The starting design is a 115-residue nanobody with no dependable modelled position on its target, a MerR family transcriptional regulator from Solirubrobacterales (possibly a single domain of it). All structures and outcomes here are computed, and none has been measured.

Target: MEEHITVAEVARRTEFAVSHIRYYERAGLLPHPLRIGRQLRYPISVLDRIRGIAEAREAGLSLAEIRELSELRERLAARRPMAVAHRPAR

Starting nanobody: QVQLVESGGGLVQAGGSLRLSCAASGFTDPIFVVAWYRQAPGKEREWVAAIILVSDTIKYADSVKGRFTISRDNAKNTVYLQMNSLKPEDTAVYYCYVISQRNYWGQGTQVTVSA

Predicted structure:
């Protein structure tokens, strides 16, 4: 069972602003939160995802490239055969 | 089984050159990114360069632009970091970082640049 934590706690632990966390979520880079009362809560694995996004950004990846990688990884984890990597369209 | 083998580190005089290698083996999934990081004693690990295979893009930290060149040999599944005009401040342990289905760090190779 995965622990869920508030967006405020995610922000505190990652030193990201809540608005940046919500932006990454809306961009498809983070899992969807649960709504519990008036608070949004994320699975605790989101901390590692945010760290990975930060490392990839520092390594020079655009958000579009990070999202493409995330989608490719999801297909690899869930289904066969693996899709061929390709450049994002502009 | 997945292996990252880094090599090419050593001792060199300022102004000299070294070529680091990061050889990847045992990957059954595509490699999307290979990056180089370094960590000097008492300092935080810092990004140096990356080759982003999904977009055919190469990027460098400002501190190494014009001196370091990243390249790939697809036949050997190996990425190189050619380091020219080395300075004492380039002294660090250099790490290969690979983004595939999972993320992988190499064990590091020591580069020491003497004055």
């Amino acid at each position: 069972m995965e622990e869920h934590i508030t967006v405020a706690e995610v922000a505190r632990r990652t030193e990201f602003a809540v608005s940046h966390i919500r932006y990454y979520e809306r961009a498809g880079l983070l899992p969807h939160p649960l709504r519990i009362g008036r608070q949004l809560r994320y699975p605790i694995s989101v901390l590692d995802r945010i760290r990975g996004i930060a490392e990839a950004r520092e390594a020079g990846l655009s958000l579009a490239e990070i999202r493409e990688l995330s989608e490719l990884r999801e297909r690899l984890a869930a289904r066969r055969p693996m899709a061929v990597a390709h450049r994002p369209a502009r | 089984q997945v292996q990252l083998v880094e090599s090419g580190g050593g001792l060199v005089q300022a102004g000299g050159s070294l070529r680091l290698s990061c050889a990847a083996s045992g990957f059954t999934d595509p490699i999307f990114v290979v990056a180089w990081y370094r960590q000097a004693p008492g300092k935080e690990r810092e990004w140096v360069a990356a080759i982003i295979l999904v977009s055919d893009t190469i990027k460098y930290a400002d501190s190494v632009k014009g001196r370091f060149t990243i390249s790939r040999d697809n036949a050997k599944n190996t990425v190189y970091l050619q380091m020219n005009s080395l300075k004492p401040e380039d002294t660090a342990v250099y790490y290969c970082y690979v983004i595939s289905q999972r993320n992988y760090w190499g064990q590091g190779t020591q580069v020491t640049v003497s004055a």

Numbering runs sequentially along each chain, without an antibody scheme. Residues belong to the nanobody unless identified as the target's, and CDR1, CDR2 and CDR3 are its binding loops.

## Candidate 1

Do serine in place of Thr28, glutamine in place of Phe32, histidine in place of Asp56 and valine in place of Asn103 bring stronger binding than the starting design's?

Prediction: No, binding weakens. The mutations span all three loops, but neither design docks reliably, so contacts cannot explain the loss. The start remains the running best.

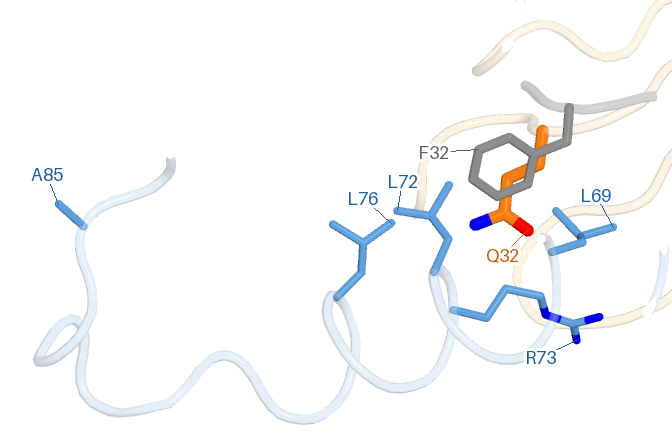
Glutamine (orange) in place of Phe32 (gray), with target Leu69, Leu72, Arg73 and Leu76 in blue. These views use one predicted model apiece and draw its polar contacts as dashes; a bond that most other predictions lack is treated as absent in the text.

## Candidate 2

Does glutamate in place of Gln101 do anything to binding?

Prediction: Not really, it is neutral. CDR3 gains a negative charge, but the nanobody still finds no clear position, and the mutation is dropped.

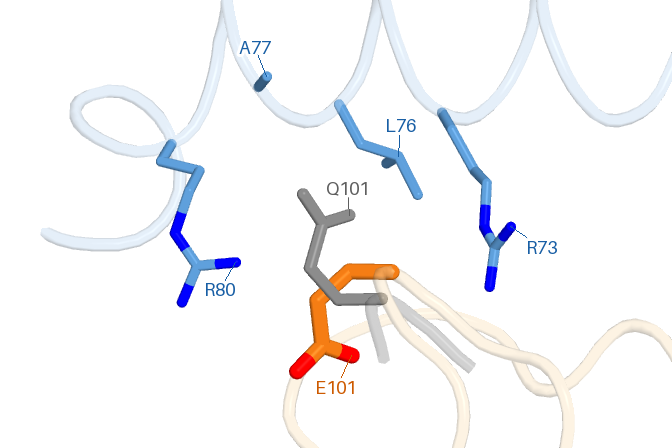
Glutamate in place of Gln101, with target Arg73, Leu76 and Arg80.

## Candidate 3

How does tyrosine in place of Ile52 fare against the running best?

Prediction: About equally. Placement stays uncertain with either side chain in this CDR2 position, so isoleucine remains.

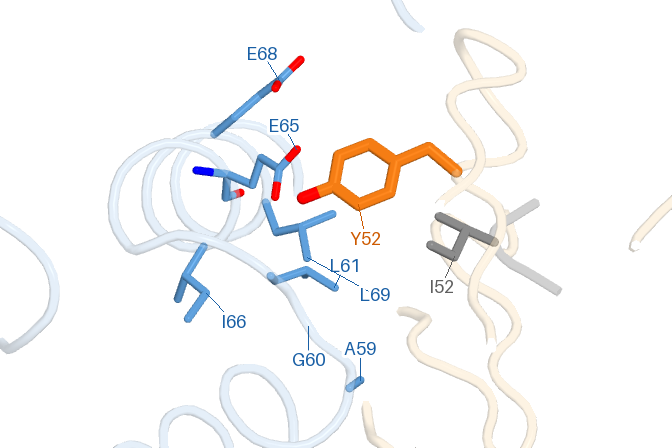
Tyrosine in place of Ile52, with target Leu61, Glu65 and Glu68.

## Candidate 4

Does leucine in place of Ser100 bring stronger binding?

Prediction: Yes, binding strengthens. A defined pose appears, with this CDR3 leucine against target Gly52, Ala56, Ile66 and Leu69 and a backbone hydrogen bond to target Arg73. Covering that nonpolar patch plausibly anchors the loop. This becomes the running best.

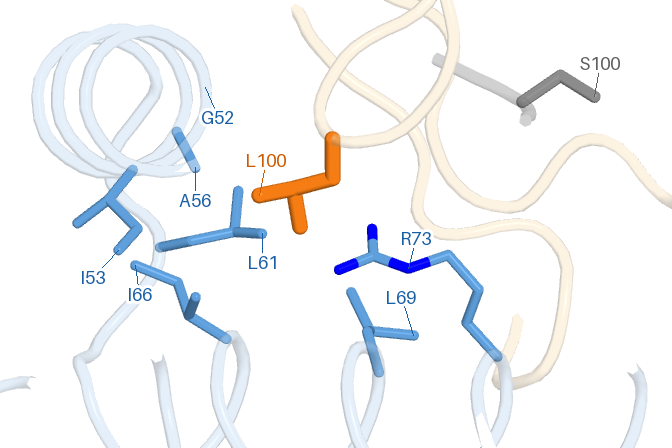
Leucine in place of Ser100, with target Ala56, Ile66 and Leu69 and the old binder overlaid on the new pose.

## Candidate 5

With Leu100 present, does tyrosine in place of Ile52 affect binding at all?

Prediction: Yes, it weakens it. Ile52 rests on target Leu61 and Leu69, whereas the tyrosine variant has no settled position. The ring may be too bulky for this arrangement, and isoleucine stays.

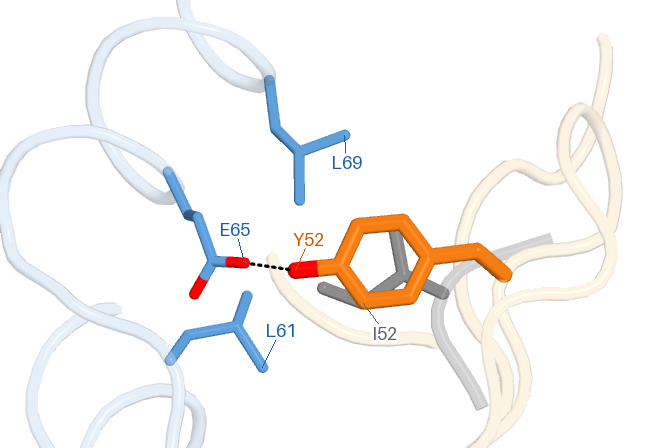
Tyrosine in place of Ile52, with target Leu61, Glu65 and Leu69.

## Candidate 6

How does isoleucine in place of Val54 compare with the running best?

Prediction: It fares about equally. Val54 in CDR2 grazes target Leu69 and Leu72, while isoleucine sits more fully against the latter. The added contact brings no clear benefit and is not kept.

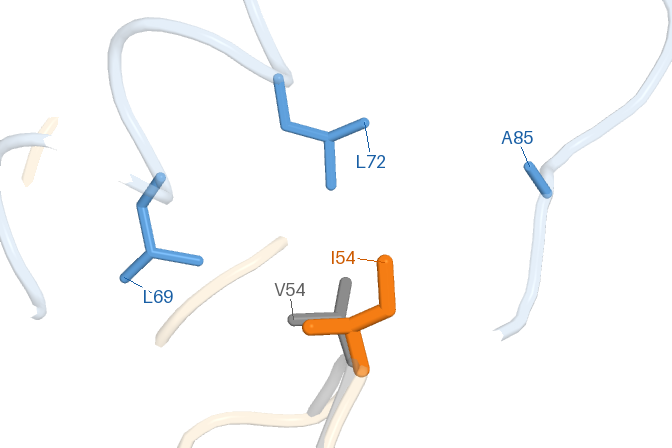
Isoleucine in place of Val54, with target Leu69 and Leu72 and the old binder overlaid on the new pose.

## Candidate 7

Does lysine in place of Tyr97 bring stronger binding?

Prediction: Yes, stronger binding results. At the base of CDR3, a hydrogen bond to target Glu55 becomes a salt bridge, with packing preserved. The charge pairing probably accounts for the gain, although Leu100 loses contact with target Gly52. Lys97 joins Leu100 in the running best.

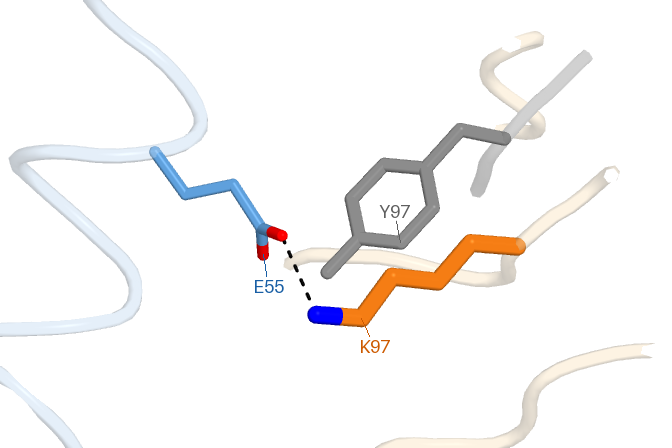
Lysine in place of Tyr97, with target Glu55.

## Candidate 8

Does tryptophan in place of Ile99 do anything to binding?

Prediction: Yes, it weakens it greatly. Ile99 in CDR3 lies against target Glu55 and Ala56. With tryptophan the pose becomes unreliable, suggesting too little room for a double ring. Ile99 stays.

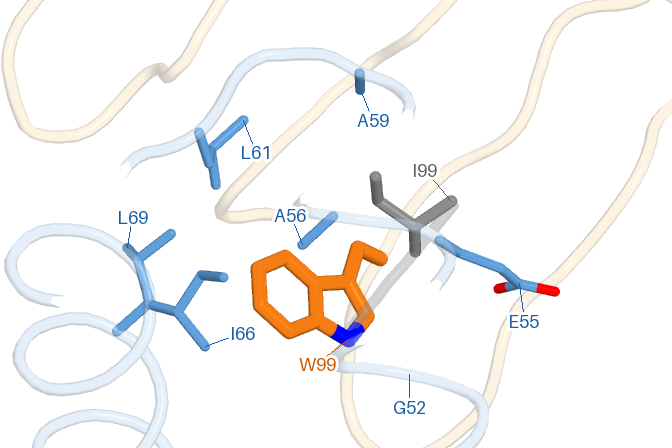
Tryptophan in place of Ile99, with target Glu55, Ala56 and Ala59.

## Candidate 9

With both Lys97 and Leu100 present, how does tyrosine in place of Ile52 fare?

Prediction: Far worse. Isoleucine contacts target Leu61, Glu65 and Leu69, and tyrosine again leaves the nanobody without a clear position. Lys97 apparently does not help accommodate the ring, and the running best stands.

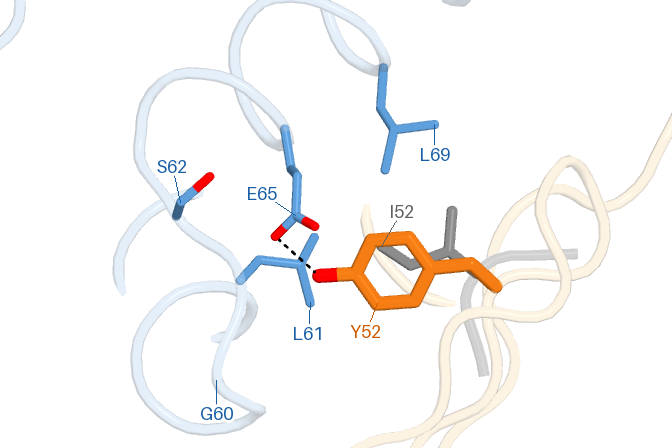
Tyrosine in place of Ile52, with target Gly60, Leu61, Glu65 and Leu69.

## Candidate 10

Does tyrosine in place of Asp29 bring stronger binding?

Prediction: No, binding roughly matches the running best. Asp29 in CDR1 forms a salt bridge with target Arg80, while tyrosine makes no lasting contact. That bridge seems dispensable, though Asp29 is retained.

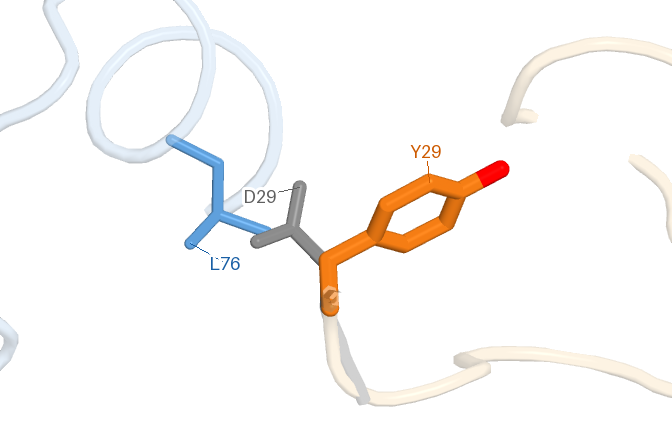
Tyrosine in place of Asp29, with target Leu76 and the old binder overlaid on the new pose.

## Candidate 11

Does valine in place of Lys59 change binding at all?

Prediction: Yes, it weakens it sharply. Lys59 in CDR2 lies along target Gly60 and Leu61, hydrogen-bonds to that glycine's backbone and forms a salt bridge with target Glu65. Short, uncharged valine keeps only the packing against the glycine, which likely explains the loss. Lys59 stays.

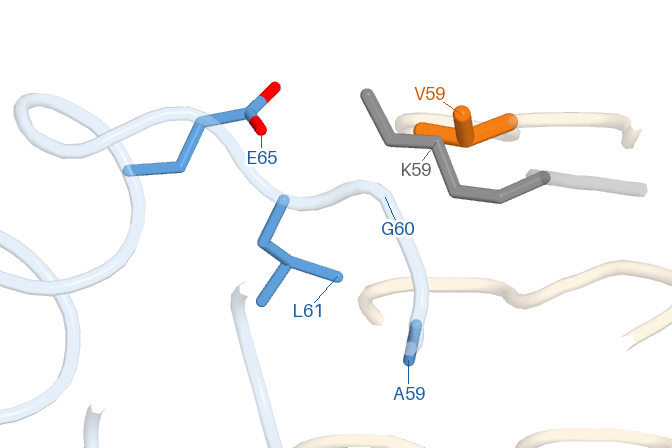
Valine in place of Lys59, with target Gly60, Leu61 and Glu65.

## Candidate 12

How does the nanobody fare with asparagine in place of Ile52, serine in place of Thr57, tyrosine in place of Lys97 and serine in place of Leu100?

Prediction: Far worse, and the set is discarded. No reliable pose remains. Both earlier gains are reversed, and a polar residue replaces the isoleucine lying on target Leu61, Glu65 and Leu69. Thr57 only brushes target Glu65, but no single mutation can be blamed or cleared.

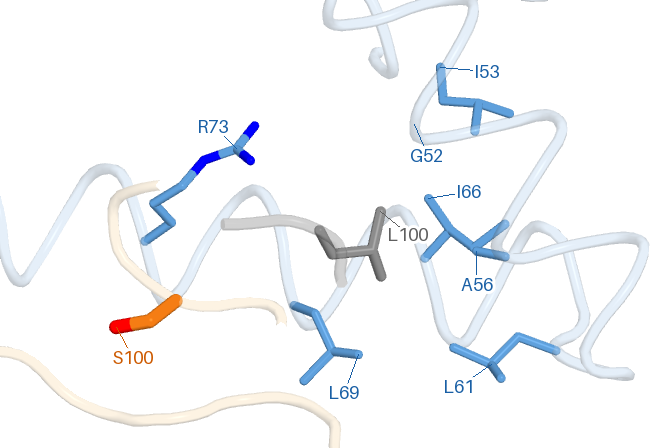
Serine in place of Leu100, with target Ala56, Ile66 and Leu69 and the variant overlaid on the earlier pose.

## Candidate 13

Do tyrosine in place of Asp29, leucine in place of Val33, valine in place of Thr57 and arginine in place of Lys59 bring stronger binding?

Prediction: No, binding weakens greatly. Docking becomes uncertain. Val33 and Thr57 make only glancing contacts beforehand, and Tyr29 alone is neutral. Arginine may fail to reproduce lysine's fit at target Gly60 and Glu65, or leucine may crowd target Leu61, but neither is tested alone. None is kept.

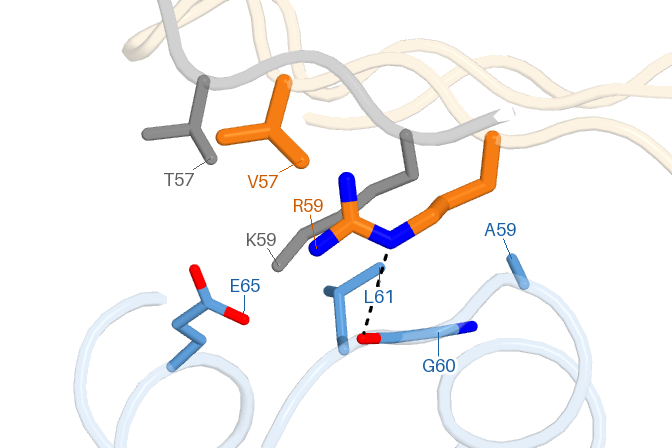
Arginine in place of Lys59 and valine in place of Thr57, with target Gly60, Leu61 and Glu65.

## Candidate 14

Do tyrosine in place of Ile52 and serines in place of Thr57, Leu100 and Asn103 do anything to binding?

Prediction: Yes, they strengthen it, and all four enter the running best. The pose shifts. Tyr52 lies against target Leu61, Glu65 and Glu68, hydrogen-bonding to the last. Ser57 and Ser103 turn marginal contacts into hydrogen bonds with target Glu65 and Glu55, respectively. Ser100 gives up leucine's packing but keeps the backbone hydrogen bond to target Arg73.

Elsewhere, Val33, Tyr37 and Trp47 gain contacts with target Leu61, Glu58 and Gly60, respectively. Lys59 loses its hydrogen bond to target Gly60, and Ile99 leaves target Ala56. The shift may make room for the tyrosine, but the credit belongs to the combination.

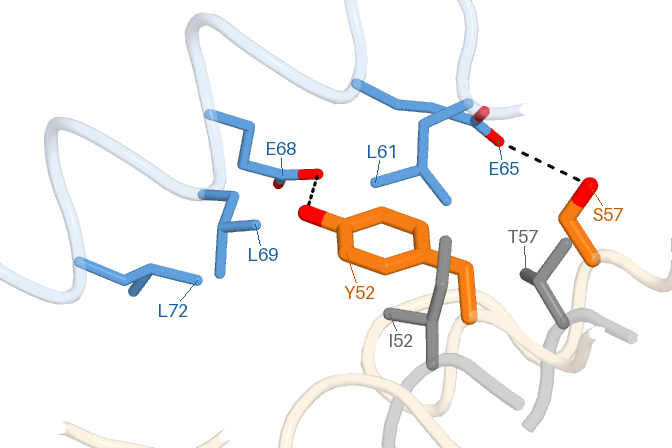
Tyrosine in place of Ile52 and serine in place of Thr57, with target Leu61, Glu65 and Glu68.

## Candidate 15

How does methionine in place of Gln101 fare against the running best?

Prediction: About equally. Glutamine contacts target Leu76, and methionine also reaches target Arg73 and Ala77, while Tyr52 gains a hydrogen bond to the backbone of target Glu65. These additions yield no clear advantage, so Gln101 stays.

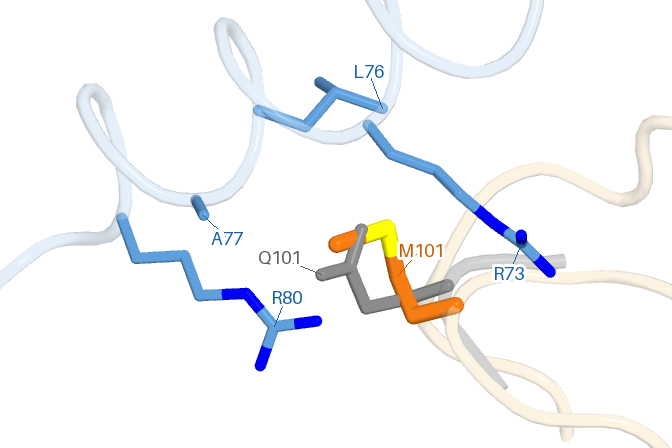
Methionine in place of Gln101, with target Arg73, Leu76 and Ala77.

## Candidate 16

Do glycine in place of Asp29, phenylalanine in place of Tyr52, glutamine in place of Ser55 and serine in place of Gln101 bring stronger binding?

Prediction: No, binding is far weaker, and the set is dropped. The pose is no longer defined. Phenylalanine lacks the hydroxyl for bonding to target Glu68, two residues touching target Leu76 shrink, and position 55 grows beside target Glu65. Any of these could contribute.

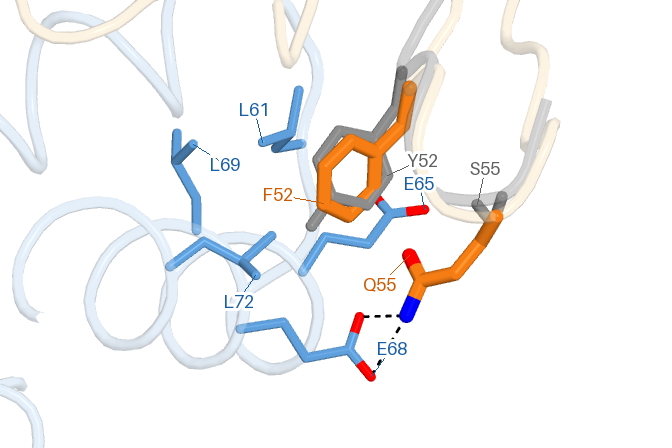
Phenylalanine in place of Tyr52 and glutamine in place of Ser55, with target Leu61, Glu65 and Glu68.

## Candidate 17

Does threonine in place of Ser55 affect binding at all?

Prediction: Not really. Serine skims target Glu65, and threonine skims both target Glu65 and Glu68. This CDR2 position seems too peripheral for an extra methyl group to matter, and serine remains.

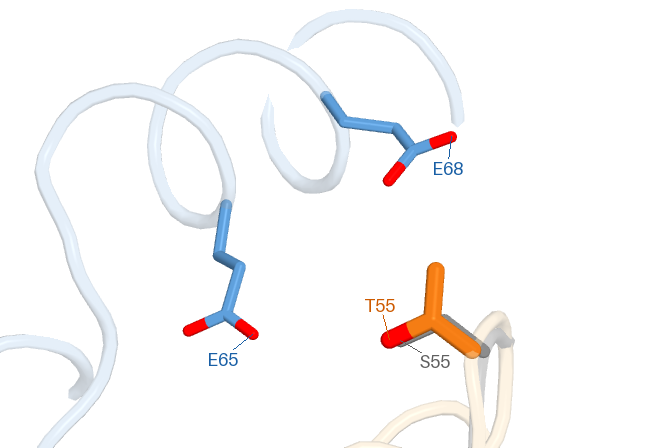
Threonine in place of Ser55, with target Glu65 and Glu68.

## Candidate 18

How does tyrosine in place of Gln101 compare with the running best?

Prediction: It fares far worse. The ring keeps contact with target Leu76 and adds target Arg73. However, Pro30 and Val54 lose their packing against target Leu76 and Leu72, respectively, and Tyr52 loses its hydrogen bond to target Glu68. A rigid ring may displace the other loops where flexible glutamine or methionine fits. Gln101 stays.

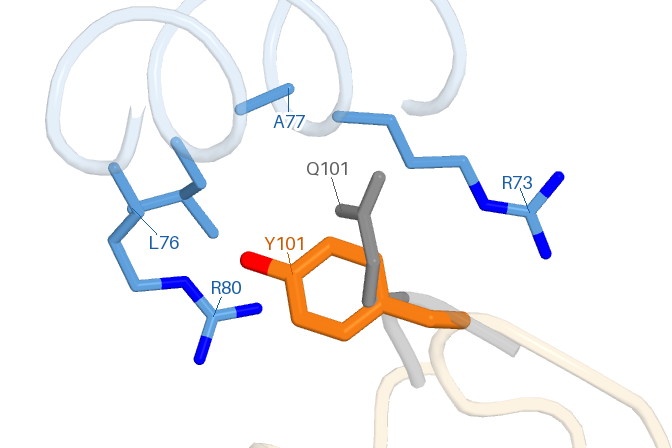
Tyrosine in place of Gln101, with target Arg73, Leu76 and Ala77.

## Candidate 19

Do arginine in place of Pro30, proline in place of Ser57, leucine in place of Lys59 and serine in place of Lys97 bring stronger binding?

Prediction: No, binding weakens greatly, and none is kept. The nanobody no longer docks convincingly. Losing the salt bridges to target Glu55 and Glu65 is a plausible cause, but Ser57's hydrogen bond to target Glu65 and Pro30's contact with target Leu76 go too.

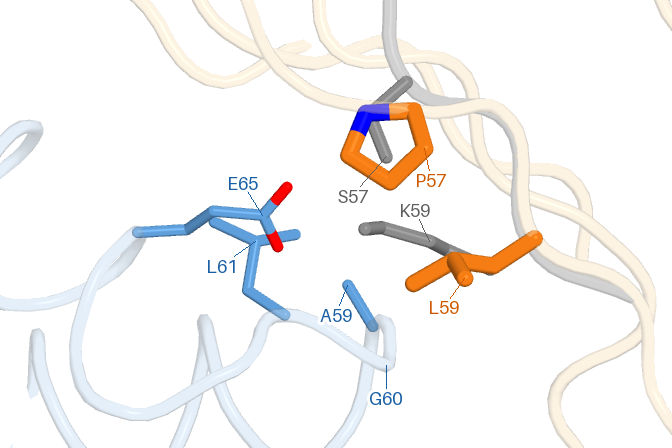
Leucine in place of Lys59 and proline in place of Ser57, with target Gly60 and Glu65 and the variant overlaid on the earlier pose.

## What the predictions favor

Candidate 14 is the best overall, differing from the start by Tyr52, Ser57, Lys97 and Ser103. Its predicted binding is far better than the starting design's, with moderate confidence in the modelled interface.

Final nanobody: QVQLVESGGGLVQAGGSLRLSCAASGFTDPIFVVAWYRQAPGKEREWVAAIYLVSDSIKYADSVKGRFTISRDNAKNTVYLQMNSLKPEDTAVYYCKVISQRSYWGQGTQVTVSA

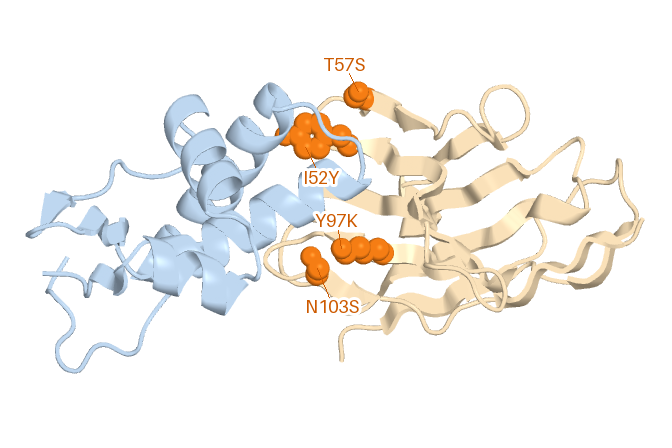
The final complex, with the target pale blue, the binder pale orange and side chains that differ from the start as orange spheres.

The predictions favor positive charges and hydrogen-bond donors facing the target's helical glutamates. Single mutations support Lys97 opposite target Glu55 and Lys59 opposite target Glu65. The hydroxyl-bearing Tyr52, Ser57 and Ser103 bond to target Glu68, Glu65 and Glu55, respectively, but are supported only as a group with Ser100. Leu100 helps in the earlier pose, where isoleucine is preferred at position 52.

Around these polar contacts, the model places largely nonpolar side chains. Pro30, Phe32 and Val54 cover the target's helical strip of Leu69, Leu72 and Leu76, while Val33, Ala50 and the framework's Tyr37 and Trp47 meet target Glu58 through Leu61.

The predictions favor keeping both lysines, a moderately sized side chain at 99 and a flexible one at 101. They argue against tryptophan at 99, tyrosine at 101, and tyrosine at 52 introduced alone alongside Leu100.